Client: The target is an N-acetyltransferase from Oscillospiraceae, possibly just one domain of it: MSLLAYSDGRVVGRIDSAVIASRFDGSKKAYLDWICVLKSYRHKGVAQKLMGALRRALKEEGIDTLVGLTASNGEAQSFYKSVPNSIMRDTGIWIDIS

The starting binder is a nanobody: QVQLVESGGGLVQAGGSLRLSCAASGSISNIYYMGWYRQAPGKQRELVAVIDRRGKTLYADSVEGRSTISSDNAKNTVYLQLSSLKPEDTAVYYCNAGVNLGTDIEILRLYWGQGTQVTVSS

Predicted complex (target, then binder):
């Protein structure tokens, strides 16, 4: 599921997620792939609006879980802490398959 | 909630023409734009043309003068007429739609078709 934020006649931000069905029980979760906002439009609530719209669209499709790996920087951490019902639970790992 | 079905792809000789069609169905009342992208093997997906509900069009430089996008709003269908086709136009052509979610800023949800193959032989 991909959403664009559009302002002043152009794209100013985007959010992308992948919906994956469990091979075990068929339950669906969304996985956050990418979120970005044009530098000149940062700190204007664009990322929050994109996240809110994604959460609403997922809810309408009966998907109740969104999972993402968060960047460690303070701005990213503050953003994710501001998302309603967010919980920092598990540690992510990166495995290079080479 | 929106389904896009492409048709009109196929094999054509260089210098020939094709007309691609994309029919939209489902929750289509809030479609903001429709358009076409293409992807050749080993390359990134690229814009070809888009048209909005008011009929405003945008074309990629690579197809300008050789392509026409048009719409039939009564059928929720867009067409891409390709002419003077070259072997480098060989790609899978994808229909795309942006649907307005009705927020306090314009947020578009993107939908994609499965693609239609266009092959231009020399």
């Amino acid at each position: 599921m991909s959403l664009l934020a559009y302002s002043d006649g152009r794209v100013v931000g985007r959010i992308d997620s992948a919906v994956i069905a469990s091979r075990f029980d068929g339950s669906k979760k969304a996985y956050l792939d990418w979120i970005c906002v044009l530098k000149s439009y940062r700190h204007k609530g664009v990322a929050q609006k994109l996240m809110g719209a994604l959460r609403r669209a997922l809810k309408e499709e009966g998907i109740d879980t969104l999972v993402g790996l968060t960047a460690s920087n303070g701005e990213a951490q503050s953003f994710y802490k501001s998302v309603p019902n967010s919980i920092m639970r598990d540690t992510g790992i990166w495995i290079d398959i080479s | 909630q929106v389904q896009l079905v492409e048709s009109g792809g196929g094999l054509v000789q260089a210098g020939g023409s094709l007309r691609l069609s994309c029919a939209a169905s489902g929750s289509i009342s809030n479609i903001y734009y429709m358009g076409w992208y293409r992807q050749a093997p080993g390359k990134q997906r690229e814009l070809v043309a888009v048209i909005d509900r008011r009929g405003k069009t945008l074309y990629a430089d690579s197809v300008e003068g050789r392509s026409t996008i048009s719409s039939d709003n009564a059928k929720n269908t867009v067409y891409l007429q390709l002419s003077s086709l070259k072997p480098e136009d060989t790609a899978v052509y994808y229909c795309n739609a942006g649907v307005n979610l009705g927020t306090d800023i314009e947020i578009l949800r993107l939908y994609w078709g499965q693609g239609t193959q266009v092959t231009v032989s020399s």

How does it sit?

Consultant: All structures and binding outcomes here are computational estimates, and none has been measured. Numbering is sequential along each chain, with no antibody scheme.

The binder's CDR3 runs alongside a target strand, with Glu106, Leu108 and Leu110 making backbone hydrogen bonds to target Tyr6, Leu4 and Ser2. Binder Ile107 nestles between target Leu3 and Ala5 on the strand and Leu50 and Ala53 on a helix. Binder Arg109 forms a salt bridge with target Glu61, while binder Leu101 and Tyr32 touch target Leu3 and Tyr6, respectively. Each step changes the template, meaning the best design so far.

Client: What does L108E do to the binder?

Consultant: It makes it less likely to bind, by the model. Leu108 pairs with the backbone of target Leu4, but the variant has no reliable pose. A charge may sit poorly beside this greasy stretch of strand.

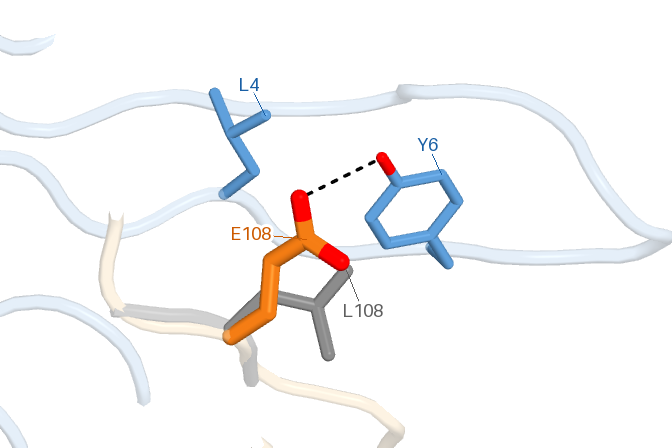
L108E near target Leu4 and Tyr6, with the old side chain gray, the new one orange and target residues blue. In every panel, a dashed line is a polar contact in that particular model; the discussion ignores those that don't recur across predictions.

Client: And I107Y?

Consultant: Binding becomes far less likely. Ile107 fills the hydrophobic space between the target's strand and helix, and with tyrosine no dependable pose emerges. The ring is probably too large.

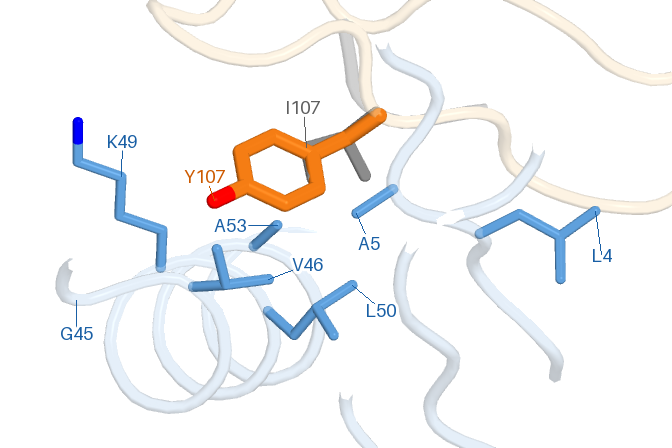
I107Y with target Ala5, Leu50 and Ala53.

Client: How about L108G?

Consultant: That is also far less likely to bind, and its placement is uncertain. Glycine could still bond to the backbone of target Leu4, but its flexibility and missing side chain may leave the strand unsupported.

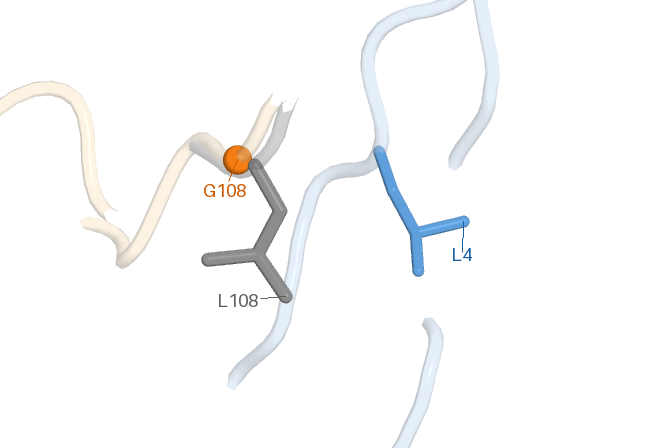
L108G beside target Leu4.

Client: What about I107L with L108D?

Consultant: The modelled chance of binding falls sharply, with no trustworthy pose. Leucine reshapes the side chain lying against target Leu3 and Leu50, and aspartate, a poor strand former, lands opposite target Leu4. Either could be responsible.

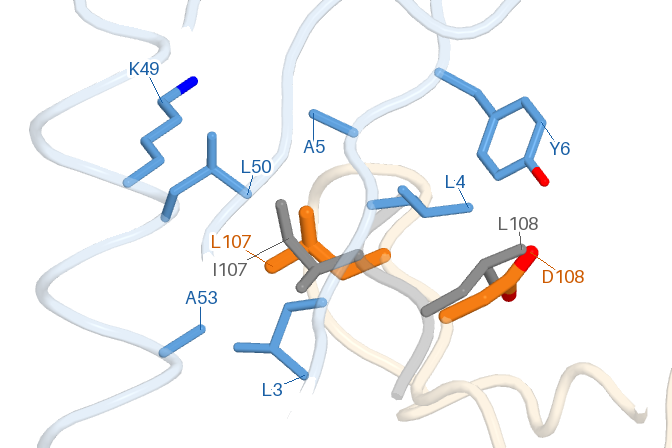
I107L and L108D with target Leu3, Leu4, Ala5 and Leu50.

Client: And D104W with R109K?

Consultant: The model finds this much less likely to bind and cannot place it reliably. Asp104 only grazes target Lys49, while Arg109 lies against target Met1 and Leu3 and pairs with Glu61. Lysine keeps the charge but may lack the reach, or tryptophan's bulk may interfere.

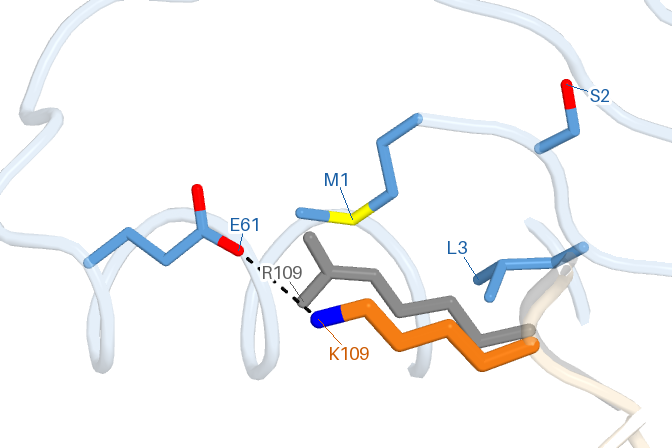
R109K with target Met1, Leu3 and Glu61.

Client: What happens with I105L and L110E?

Consultant: This design is more likely to bind, by the model, and becomes the template. Glu110 keeps leucine's contacts with target Ser2 and Leu4 and adds a salt bridge to target Arg14, despite the like charge of nearby Asp16. Neither residue at binder position 105 makes steady contact. Binder Tyr33 gains target Leu4, while Ile107 loses target Leu50. The salt bridge plausibly helps, though the changes are not tested separately.

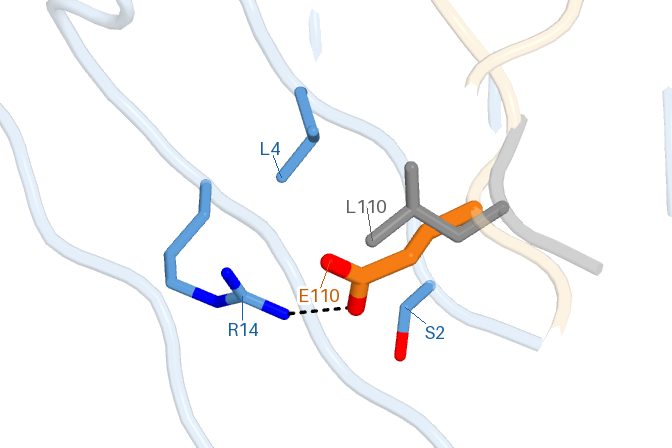
L110E with target Ser2, Leu4 and Arg14.

Client: What about L101Y, E106L and E110Q together?

Consultant: They make binding more likely in the model, and all carry forward. Where Leu101 touches only target Leu3, tyrosine also spreads over the helix at Ala53, Arg56, Ala57 and Glu60, hydrogen bonding to Glu60 and, through a backbone link, to Arg56. Leu106 keeps the backbone bond to target Tyr6, trading a salt bridge with target Lys49 for packing on Tyr6. Gln110 gives up glutamate's contacts.

Elsewhere, binder Gln1 reaches target Glu60 and Glu61, while binder Tyr32 and Tyr33 lose their contacts. The wider helix coverage may outweigh the losses, but no single change can be credited.

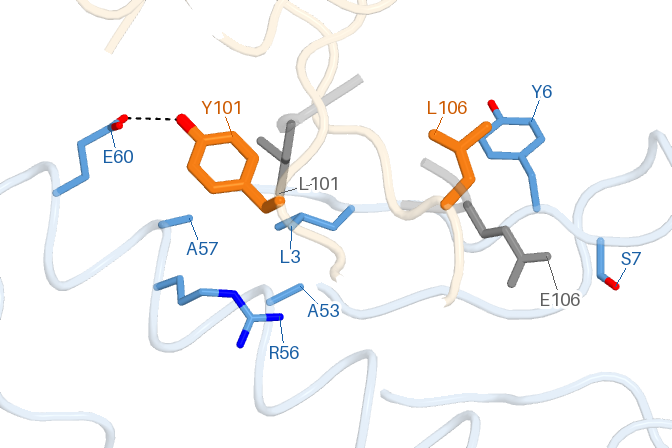
L101Y and E106L with target Tyr6, Ala53, Arg56, Ala57 and Glu60.

Client: And D104E with L105F?

Consultant: The pair is less likely to bind than the template. Glu104 keeps the salt bridge Asp104 now makes with target Lys49. Phe105 still touches target Val46 and Lys49 but loses leucine's contact with Ala5, so the ring may fit less snugly.

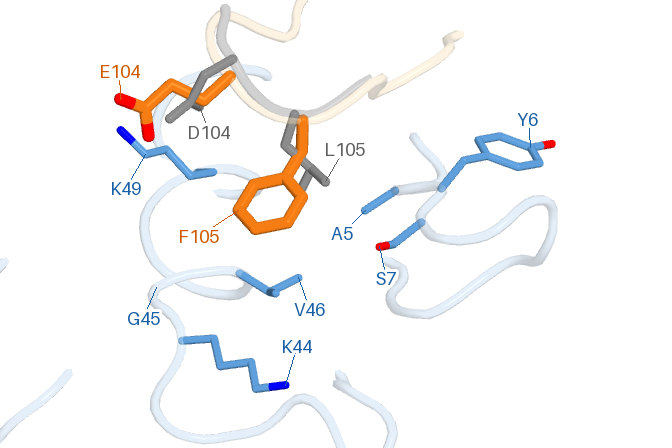
L105F and D104E with target Ala5, Val46 and Lys49.

Client: What does I28T do?

Consultant: It is about as likely to bind, so the template stays. Neither side chain at this CDR1 position steadily touches the target.

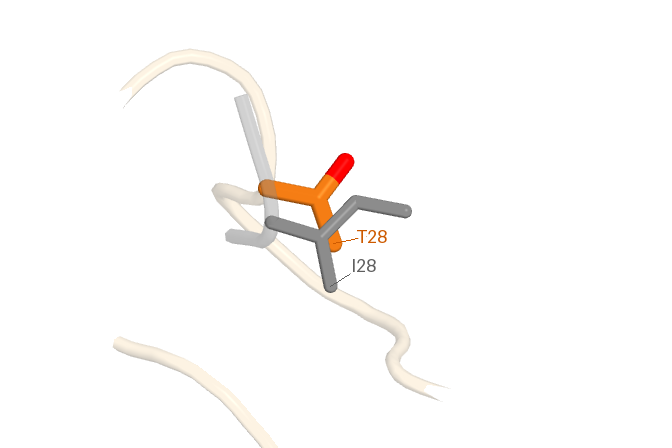
I28T, with no target residue close enough to draw.

Client: How do Y101L, T103D and L106S fare?

Consultant: Predicted binding is far less likely. Leu101 retains only target Leu3, losing the helix. Ser106 keeps its backbone bond but swaps packing on target Tyr6 for a hydrogen bond to Lys49. Asp103 forms a salt bridge with target Arg56, which threonine only brushes. The new polar contacts apparently cannot replace the lost ones.

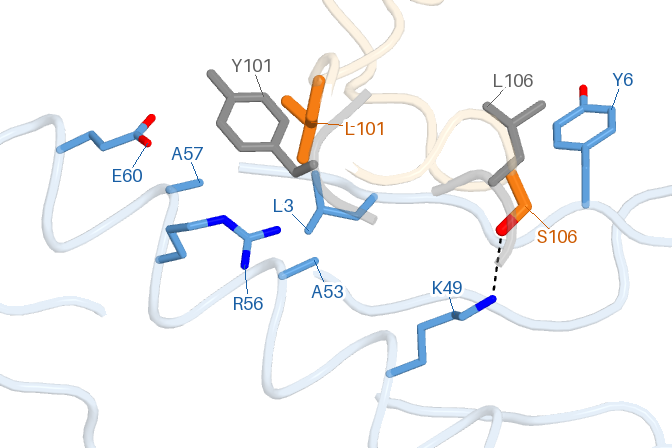
Y101L and L106S with target Leu3, Tyr6, Lys49, Arg56 and Glu60.

Client: And N100D?

Consultant: The likelihood of binding is essentially unchanged, and the change is not kept. Neither residue holds a target contact, although binder Arg109 picks up target Leu3.

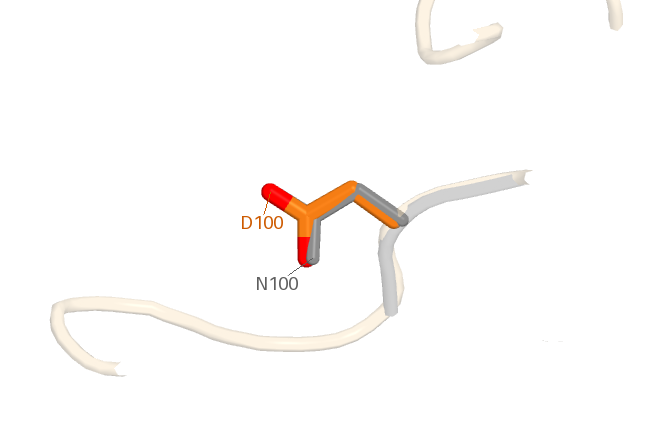
N100D, with no target residue in drawing range.

Client: What about Y101F, L105D and R109F?

Consultant: Together they are far less likely to bind, with no reliable pose. They remove the tyrosine hydroxyl near target Glu60, put a charge beside target Val46 and take away target Glu61's positive partner. Any of these could matter.

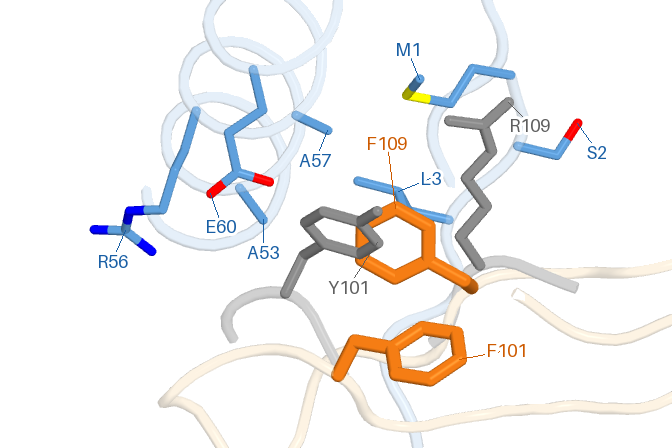
R109F and Y101F with target Met1, Leu3, Arg56 and Glu60.

Client: And Y33N?

Consultant: By the model it is more likely to bind, and it becomes the template. Neither Tyr33 nor Asn33 steadily touches the target, so the effect seems indirect. Binder Gln110 gains a backbone bond to target Ser2 and Arg109 regains target Leu3, while Gln1 loses its bond to target Glu60. The smaller residue may let CDR3 settle along the strand.

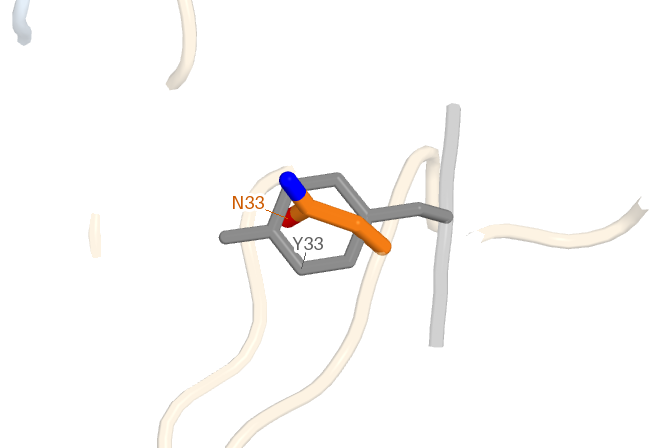
Y33N, with no target residue near enough to show.

Client: What comes of Y101R, L106G and Y111F?

Consultant: Binding is predicted to be much less likely, and the pose is uncertain. The changes remove the ring covering the target helix and the leucine on target Tyr6. Tyr111 only skims target Glu61, so the other two are likelier causes.

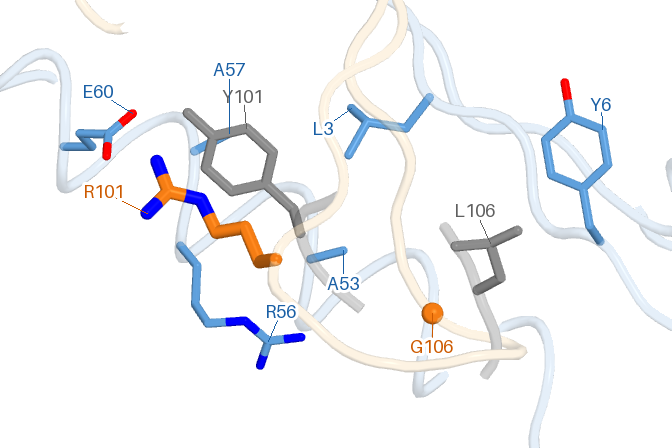
Y101R and L106G, overlaid on the earlier design's pose, with target Tyr6, Arg56 and Glu60.

Client: And L105H, L108F and Y111F?

Consultant: This variant is far less likely to bind and has no dependable pose. Leu105 rests on target Val46 and Lys49, and Leu108 now touches target Tyr6 besides bonding to Leu4. Rigid rings may suit these spots poorly, though Y111F cannot be cleared.

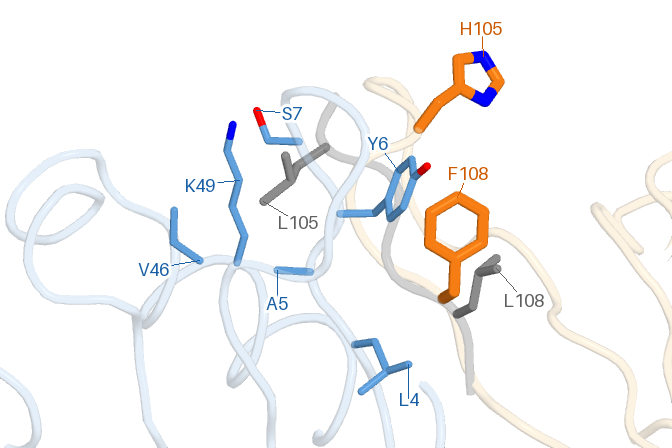
L108F and L105H with target Leu4, Tyr6, Val46 and Lys49.

Client: How about L106F with Q110R?

Consultant: The model rates binding far less likely. Phe106 keeps leucine's contacts with target Tyr6, but Arg110 loses glutamine's backbone bond to target Ser2 and its packing on Ser2 and Leu4. Repulsion from target Arg14 is one possible cause.

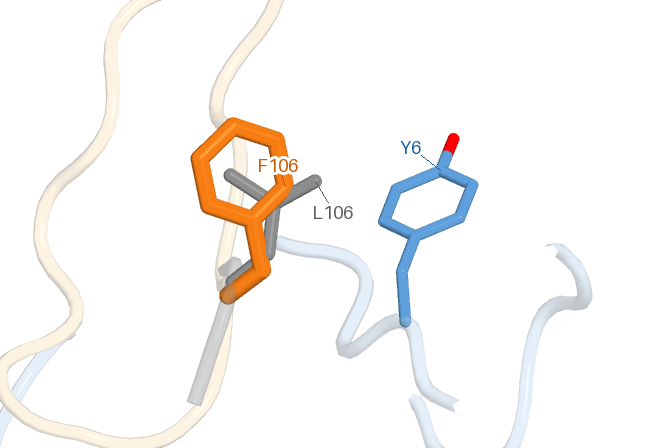
L106F beside target Tyr6.

Client: And Y101L, G102L and L106F?

Consultant: They leave the design much less likely to bind. Leu101 only grazes target Leu3 and Ala53, giving up tyrosine's hold on the helix. Leu102, like glycine, just brushes target Arg56, and Phe106 stays on target Tyr6. Losing the tyrosine is the most visible explanation, though Phe106 may contribute.

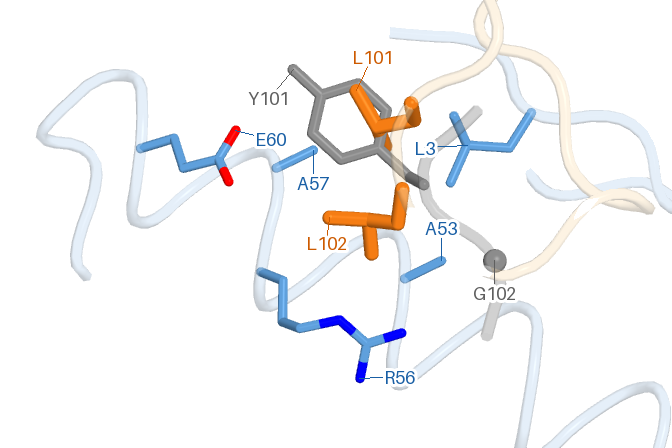
Y101L and G102L with target Leu3, Ala53, Arg56 and Glu60.

Client: What about L105W, L108F and R109A?

Consultant: Modelled binding becomes far less likely. Trp105 adds target Ser7 and Tyr41 to leucine's contacts, and Phe108 shifts its packing from target Tyr6 to Leu4. But Ala109 loses the salt bridge to target Glu61 and the packing on Met1. Binder Tyr101 also loses packing on target Arg56 and Glu60, and Gln110 its bond to target Ser2. The added bulk does not appear to compensate.

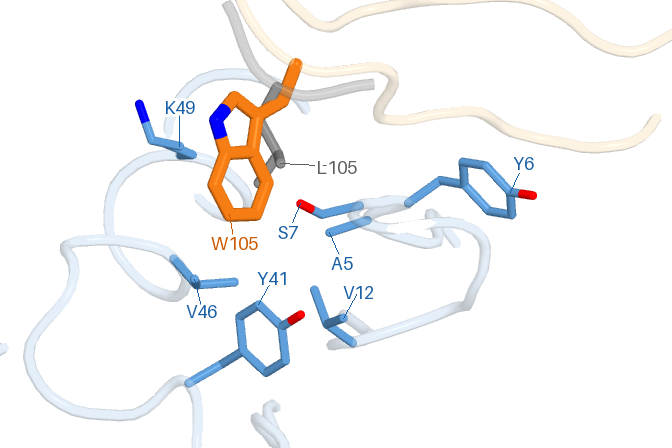
L105W with target Ser7, Tyr41, Val46 and Lys49.

Client: Which design is best overall?

Consultant: The template from the Y33N step, which differs from the start by Y33N, L101Y, I105L, E106L and L110Q. By the model it is far more likely to bind than the start, and its interface is confidently predicted.

Its sequence is: QVQLVESGGGLVQAGGSLRLSCAASGSISNIYNMGWYRQAPGKQRELVAVIDRRGKTLYADSVEGRSTISSDNAKNTVYLQLSSLKPEDTAVYYCNAGVNYGTDLLILRQYWGQGTQVTVSS

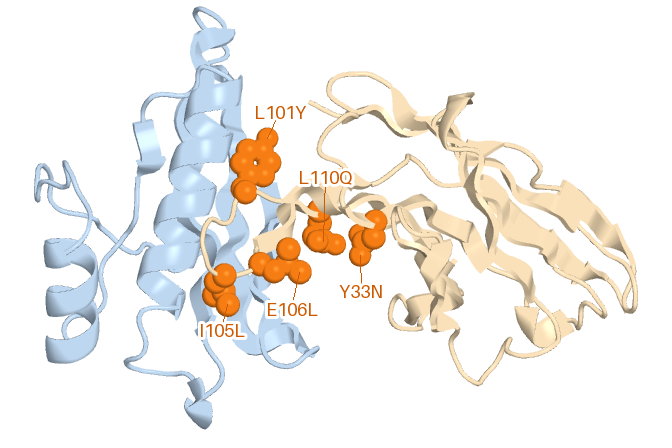
The final complex, with the target pale blue, the binder pale orange and side chains that differ from the start as orange spheres.

Client: So what does this target want from a binder?

Consultant: The predictions favor a CDR3 strand whose positions 106, 108 and 110 pair with the backbone of target Tyr6, Leu4 and Ser2. On the binder, they favor isoleucine at 107 between the target's strand and helix, leucine at 108, and the smaller asparagine over tyrosine at 33. Each of these preferences has support from a single change.

From combined changes, and so less certainly, they favor tyrosine at 101 across the target helix, an acid at 104 facing target Lys49, leucines at 105 and 106 against target Val46 and Tyr6, arginine at 109 for target Glu61, and glutamine or glutamate at 110.

They argue against a large ring at 107 and an acid or glycine at 108. More tentatively, avoid rings at 105, 106 and 108, arginine at 110, and replacing Tyr101 or Arg109.